Nanobody design against a YecA family protein

The target is a YecA family protein from Roseobacteraceae, possibly a single domain of it, and the binder is a nanobody.

Target sequence: MDQSDQELDRLNALLHALPAENMPMALSELDGYIVGVLACPEMIPPSEWLPQVWGETGEAEFPDQQSAEETVGAVMAHYNSVVEAITGSLWVEPIY

Starting nanobody: EVQLVESGGGLVQAGGSLRLSCVASGITSSLDYMAWYRQPPGNERDWVATINYGLKLYADSVKGRFTVSRDNAKNTLYLQMNSLEPEDTATYYCWDYDAGIWGQGTLVTVSS

Folding the sequences together gives this model.
């Protein structure tokens, strides 16, 4: 299994764990969504795009803090990996 | 400098409702990753609820009774508290994970 397959499997599992009634994005929808966000001529910050992953309302109830942090983090990591794939960039991600 | 100011506390009868507000001032970025905590008299500060980029989490003791929410237009975090019980009596604080700061607190007293 290559270096990203385990990460994609985990992300897929985290997305499936989101409340189904909110109609959260599947992994394939997330990929297209991220590409669309990145194609926008203006920068769209995570505060605007990230909540939409959970569903149309941008909100979802979640059972515990660790799982919520892991889910937000996994989506952000995937976003960064798509940035690298699209731009062909060798950029080192900034540490804030 | 970033400051958090809670309001909406007061005295309420058991079974009643209150809505707490937490307003951010200064250069805090968004209130995207916030929590409510409470400190009952003579006790430690306990976690109540968290909002994390739209994901909402609650302590078991408040599930189904409390709702955390954010109004983007007002830069305000809310805690809607329904079906209040005397055990909910505490000073309530908001916490901003990004800024690493607490508010000053607002007192909620629930009488039996």
């Amino acid at each position: 299994m290559d270096q990203s397959d385990q990460e994609l499997d985990r992300l897929n599992a985290l997305l499936h764990a989101l409340p189904a009634e909110n109609m959260p994005m599947a992994l394939s929808e997330l990929d297209g969504y991220i590409v669309g966000v990145l194609a926008c001529p203006e920068m769209i910050p995570p505060s605007e795009w990230l909540p939409q992953v959970w569903g149309e309302t941008g909100e979802a109830e979640f059972p515990d803090q660790q799982s919520a942090e892991e889910t937000v983090g996994a989506v952000m990591a995937h976003y960064n990996s798509v940035v690298e794939a699209i731009t062909g960039s060798l950029w080192v991600e900034p540490i804030y | 400098e970033v400051q958090l100011v809670e309001s909406g506390g007061g005295l309420v009868q058991a079974g009643g409702s209150l809505r707490l507000s937490c307003v951010a001032s200064g250069i805090t970025s968004s209130l995207d990753y916030m929590a409510w905590y409470r400190q009952p008299p003579g006790n430690e500060r306990d976690w109540v609820a968290t909002i994390n980029y739209g994901l909402k989490l609650y302590a078991d003791s408040v599930k189904g009774r409390f709702t955390v929410s954010r109004d983007n237009a007002k830069n305000t975090l809310y805690l809607q508290m329904n079906s209040l019980e005397p055990e909910d009596t505490a000073t309530y604080y908001c916490w901003d994970y990004d800024a690493g700061i607490w508010g000053q607190g607002t007192l909620v007293t629930v009488s039996s």

The site combines helical residues (P46, S47, L50, P51, W54, Q65, A68, E69 and V72) with an acidic loop running from G58 to D64. Numbering is sequential along each chain, not an antibody scheme. Every structure and binding effect described here is inferred by computation, and none has been observed.

At the start, the binder's CDR2 supplies most of the contact, with G54 and K56 hydrogen bonding backbone to backbone with the target loop. From CDR1 and CDR3, Y33 and Y97 hydrogen bond to target E69 and Q65. All mutations are in the binder, and each variant is built on and compared with the running best, initially the starting nanobody.

N52K with L57K is predicted to weaken binding. Binder N52 only grazes target A68, E69 and V72, while L57 rests against F62, D64, Q65 and A68. The variant has no reliable pose. Lysines might seem suited to an acidic target, but both land beside nonpolar surface, where a charge may be costly to bury.

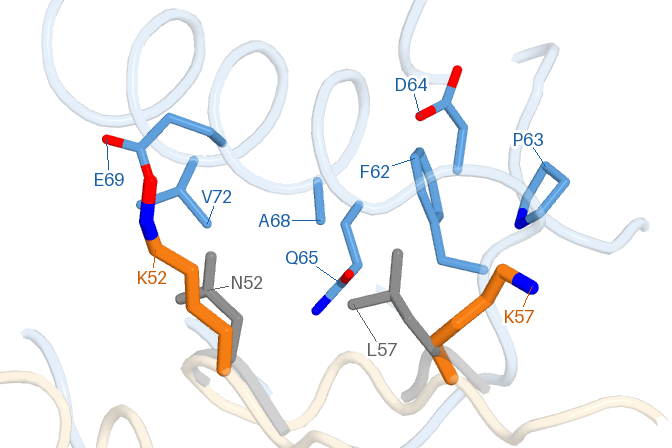
L57K and N52K near target F62, D64, Q65, A68, E69 and V72, with old side chains gray, new ones orange and target residues blue. Each close-up shows one of several predicted models, with close polar atoms joined by dashes; the text goes by what most predictions agree on, which may be fewer bonds.

Y33N, N52S and G54T together make binding much less likely, by the model, and leave the pose uncertain. Asparagine may be too short to keep the binder's Y33 hydrogen bond to target E69. Threonine also adds a branched side chain where binder G54 meets the backbone of target A60. Either could account for the loss.

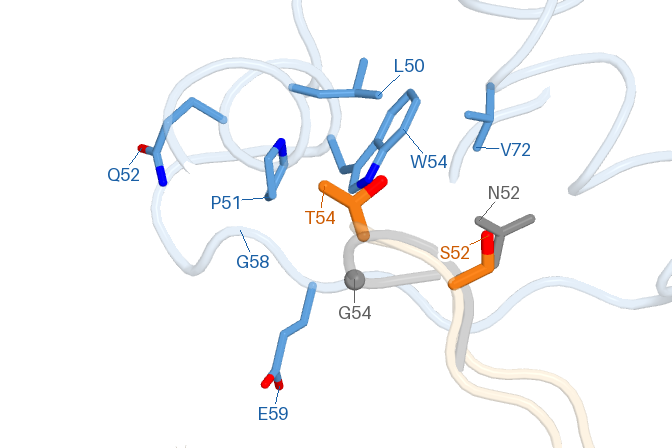
N52S and G54T, overlaid on the earlier pose, near target L50, P51, W54 and V72.

The pair D32N and L55I lowers predicted binding. Beforehand, binder D32 touches target S47, and L55 lies against target W54 and A68. Isoleucine branches closer to the backbone and may fit there less well, but without a dependable pose the two effects cannot be separated.

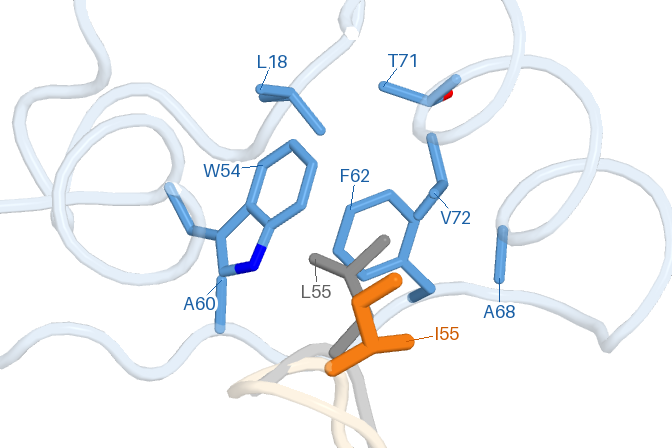
L55I among target W54, F62, A68 and V72.

Combining Y53H, G54P and Y97W is predicted to weaken binding sharply, and the model cannot place the variant with confidence. Binder Y53 covers target P46, S47 and L50, and histidine offers less surface. Proline at 54 restricts the backbone and removes its amide hydrogen, while tryptophan at 97 lacks the tyrosine hydroxyl, a likely partner for target Q65.

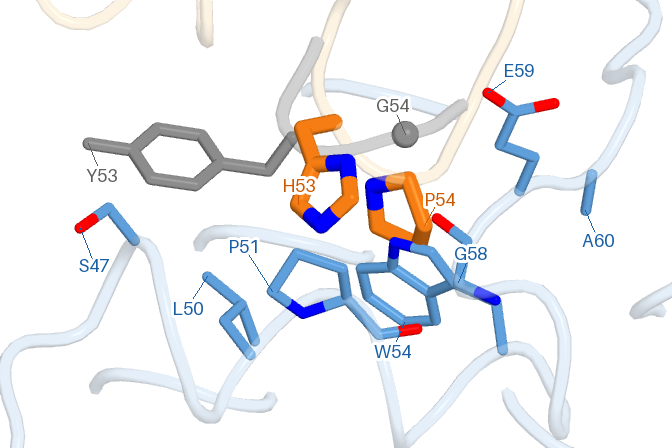
Y53H and G54P, overlaid on the earlier pose, near target S47, L50, P51, W54 and A60.

With N52D and G54L, the nanobody is far less likely to bind, by the model. No trustworthy pose emerges. Aspartate brings a negative charge near target E69, and leucine may crowd the backbone pairing between binder G54 and target A60.

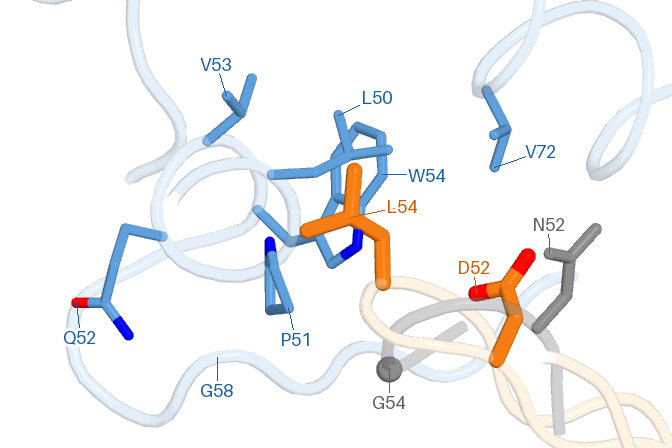
G54L and N52D, overlaid on the earlier pose, near target L50, P51, W54 and V72.

N52R alone is predicted to weaken binding. The asparagine's light contact with target A68, E69 and V72 gives way to an unresolved pose. Arginine could in principle pair with E69, but the nonpolar residues on either side may suit it poorly.

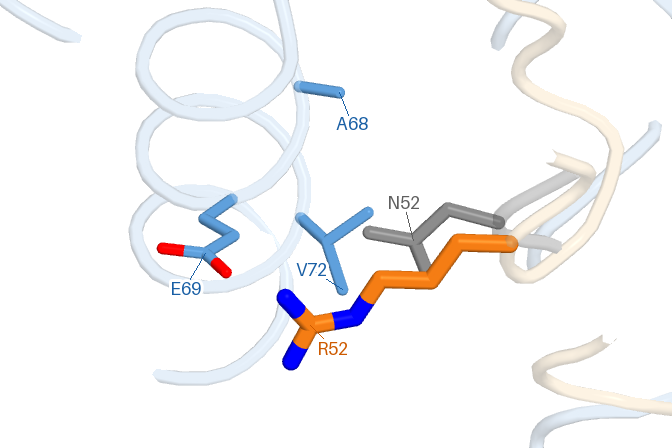
N52R beside target A68, E69 and V72.

Y53E, G54N and L55Y bring a large drop in predicted binding, with no settled pose. Glutamate puts a charge where the binder's aromatic ring lay against target P46 and L50. The other mutations add bulk next to target A60 and W54, so there are several plausible causes.

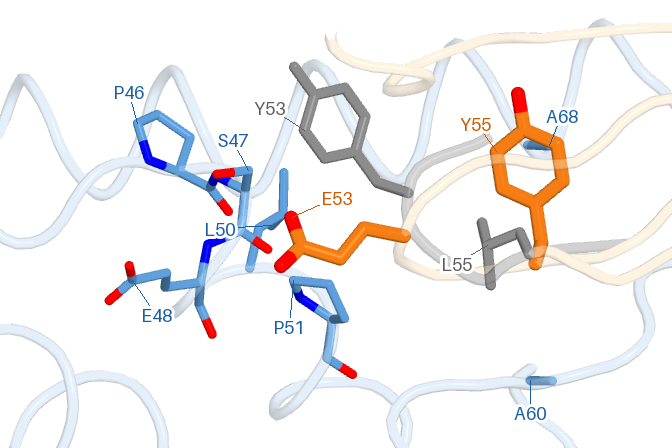
L55Y and Y53E, overlaid on the earlier pose, near target P46, S47, L50, A60 and A68.

S30D with N52L is predicted to strengthen binding, and the variant becomes the running best. Binder L52 sits firmly against target A68, E69 and V72, which asparagine only skimmed. Position 30 goes from no consistent contact to a faint one with target S47. Leucine's fit to the nonpolar face of the helix is the likelier explanation, though this variant does not isolate it.

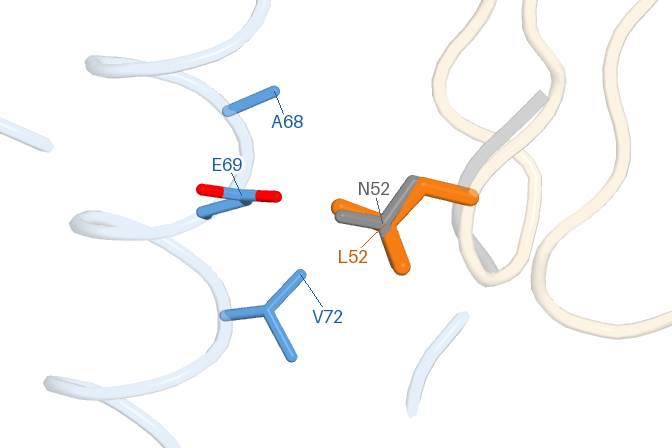
N52L beside target A68, E69 and V72.

D32Y, K56G and L57K leave binding far less likely, by the model, and the pose in doubt. Glycine removes the binder's K56 salt bridge to target E59 and may loosen the backbone bonded to target A60 and F62. Position 57 takes a charge beside target F62, and position 32 a bulky ring near target S47.

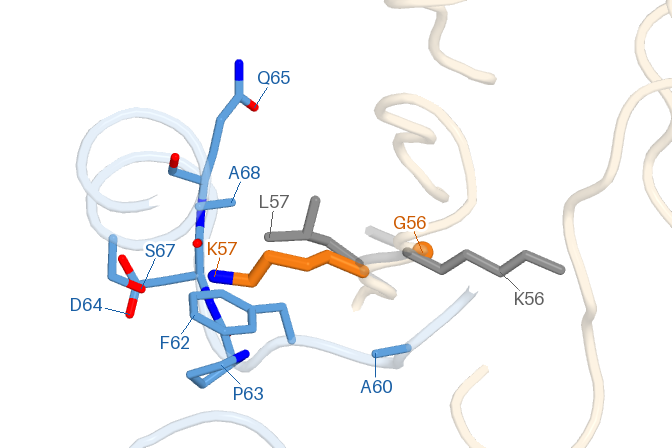
L57K and K56G, overlaid on the earlier pose, near target A60, F62, D64, Q65 and A68.

The single mutation L57V is predicted to strengthen binding greatly and is carried forward. Leucine reached target F62, D64, Q65 and A68, whereas valine keeps only D64 in this pose. Elsewhere, binder T50 now touches and hydrogen bonds to target Q65, and binder L55 reaches target V72. The shorter side chain may let its neighbours settle closer to the helix.

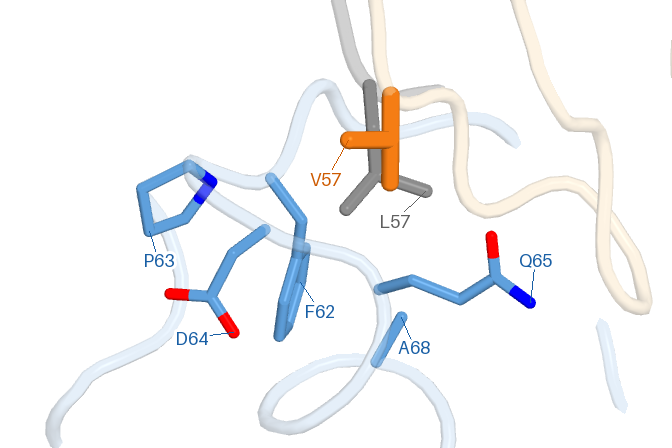
L57V near target F62, P63, D64, Q65 and A68.

T50H weakens predicted binding by a wide margin. Histidine still touches target Q65 but lacks threonine's hydrogen bond to it. Binder Y97 also loses its bond to Q65, and L52 its contact with target A68. The polar ring may be a poor match for this spot.

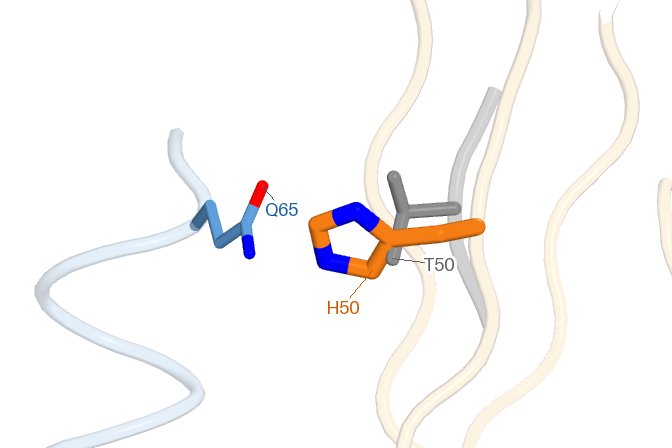
T50H beside target Q65.

With D30S and L52R, binding is much less likely, by the model. Serine gives up the contact D30 makes with target S47 in the running best, and arginine retains V72 but not A68 or E69. Binder Y33 loses a hydrogen bond to target Q65, and T50 no longer lies against it. New contacts from binder W47 to target Q65, and from L55 to target A60 and T71, apparently do not compensate.

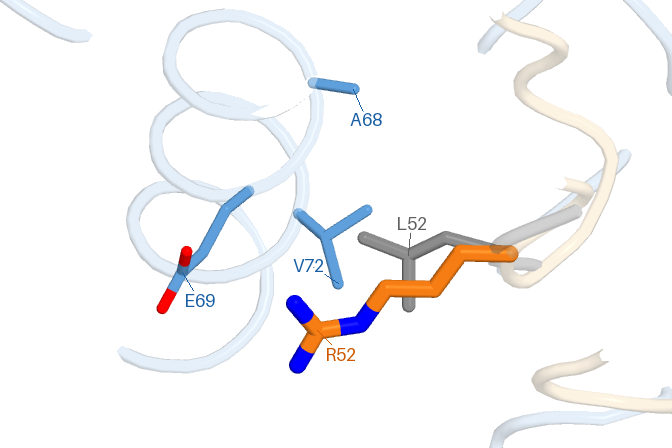
L52R beside target A68, E69 and V72.

On its own, L52A is predicted to weaken binding severely. Where leucine covered target A68, E69 and V72, alanine just brushes target W54 and V72. Binder Y33 and T50 lose their hydrogen bonds to target Q65, although binder L55 gains target A60 and T71, and binder K63 bonds to the backbone of target P63. This isolates the value of L52, which seems to hold the binder in register on the helix.

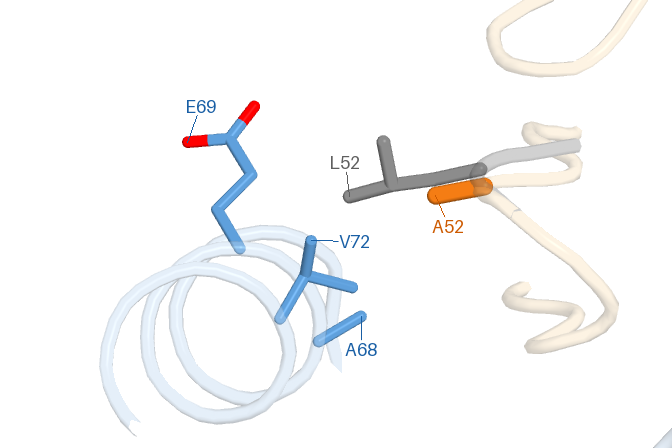
L52A beside target A68, E69 and V72.

D32N, T50L and L55A together raise predicted binding, and all three pass into the running best. Binder N32 touches target S47 more lightly than aspartate did, and binder L50 lies against target Q65 without threonine's hydrogen bond. A55 keeps target W54 and F62 but gives up A68 and V72. Binder L52 also loses A68, and Y97 its bond to Q65. These contacts do not explain the gain, and no one mutation can take the credit. Since T50H loses the same hydrogen bonds, their loss alone probably does not explain its result.

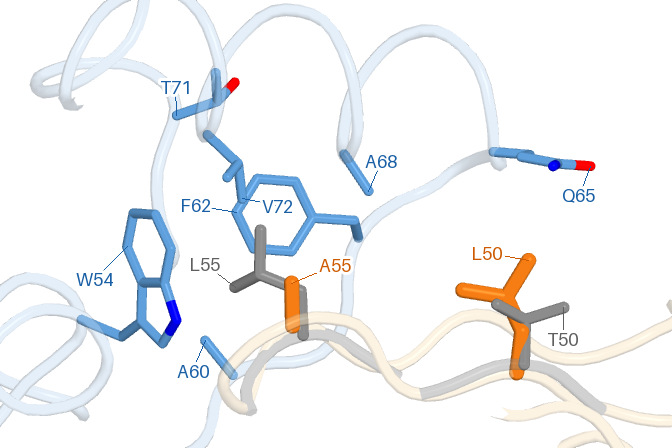
L55A and T50L near target W54, F62, Q65, A68 and V72.

G54R with Y58F makes the nanobody far less likely to bind, by the model, which finds no convincing pose. Phenylalanine keeps the ring that binder Y58 lays against target E61 and drops only the hydroxyl. Arginine is the more drastic change, adding a long side chain where glycine pairs with the backbone of target A60, and is the likelier cause.

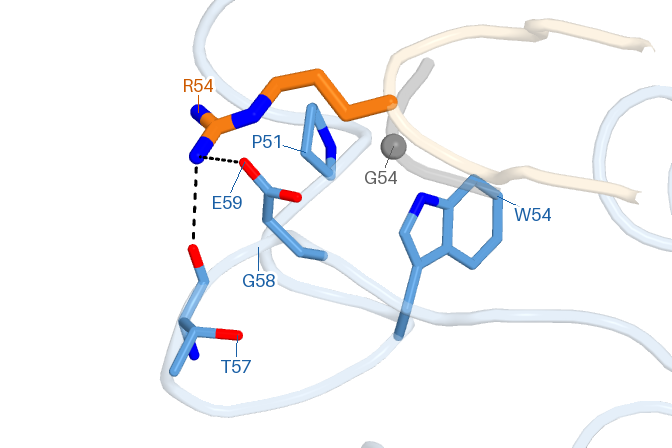
G54R near target P51, W54, G58 and E59.

L50F leaves predicted binding about the same, so leucine stays. Both side chains rest against target Q65. Binder Y97 regains its hydrogen bond to Q65, while Y33 loses its own and no longer lies against target E69. The position evidently has room for a ring, suggesting that histidine's difficulty involved polarity more than size.

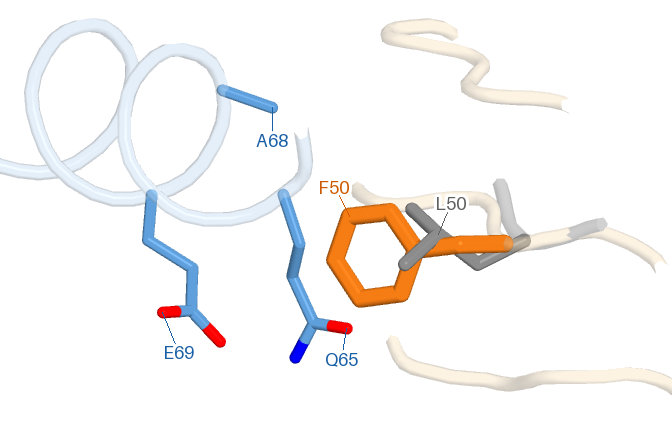
L50F near target Q65, A68 and E69.

D30T makes no appreciable difference to predicted binding and is not kept. Neither side chain makes lasting contact with the target in this background, which fits a minor role for binder position 30.

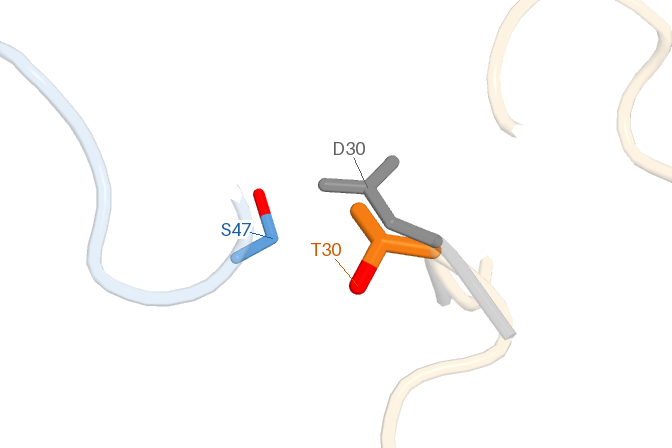
D30T near target S47.

L52I with A55I is predicted to weaken binding. Binder I52 keeps target V72 but loses E69, while I55 adds target A68 to the W54 and F62 contacts of alanine. The added contact does not rescue the pair, and branching near the backbone may fit poorly at either position.

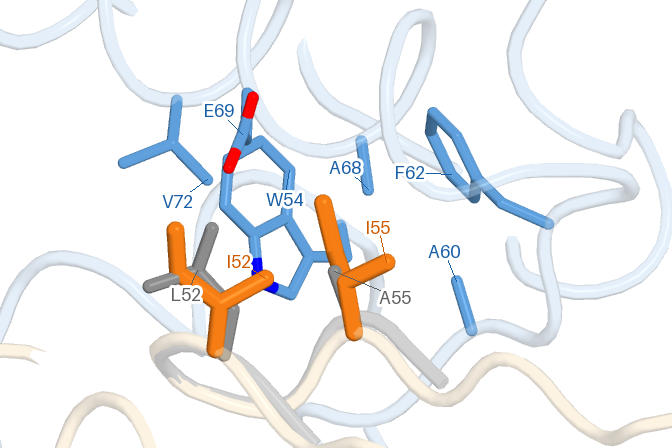
A55I and L52I near target W54, F62, A68, E69 and V72.

For Y33R with G54K, the model makes binding much less likely and gives no credible pose. Arginine replaces the binder tyrosine that lies against target E69 and hydrogen bonds to it and Q65. Lysine replaces the glycine paired with target A60. Added positive charge again brings no predicted benefit on this acidic surface.

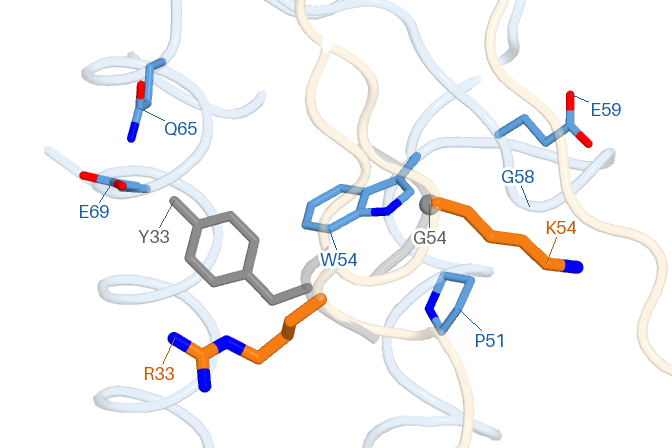
G54K and Y33R near target P51, W54, E59, Q65 and E69.

The best design overall carries S30D, D32N, T50L, N52L, L55A and L57V. It is far more likely to bind than the start, by the model, and its interface is predicted with confidence.

Best design: EVQLVESGGGLVQAGGSLRLSCVASGITSDLNYMAWYRQPPGNERDWVALILYGAKVYADSVKGRFTVSRDNAKNTLYLQMNSLEPEDTATYYCWDYDAGIWGQGTLVTVSS

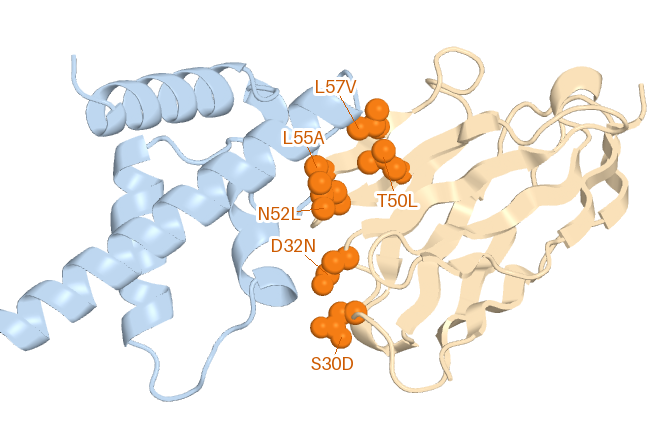
The final complex, with the target pale blue, the binder pale orange and side chains that differ from the start as orange spheres.

Against this target, the predictions favor a CDR2 that pairs its backbone with the target loop and sets compact nonpolar side chains against the helices. The best-supported choices are leucine at binder position 52, against target E69 and V72, and valine at 57, near target F62 and D64. Leucine or phenylalanine serves at 50, beside target Q65. Alanine at 55 fits against target W54 and F62, though it was tested only alongside other mutations. Position 30 appears to matter little.

The predictions also favor keeping binder G54 and K56 for their backbone bonds to target A60 and F62, and K56 for its salt bridge to target E59. The binder's tyrosines are worth retaining too: Y33 at target Q65 and E69, Y53 over target P46, S47, L50 and V72, and Y58 at target E61. None of these was mutated alone, so their individual importance is inferred.

The main thing to avoid is a side chain at binder position 54, since every variant with one shows a large predicted loss, always in company with other mutations. The model also disfavors arginine or alanine at 52, histidine at 50 and the combinations with lysine at 57. The target's acidity is, on these predictions, a poor reason to add positive charge.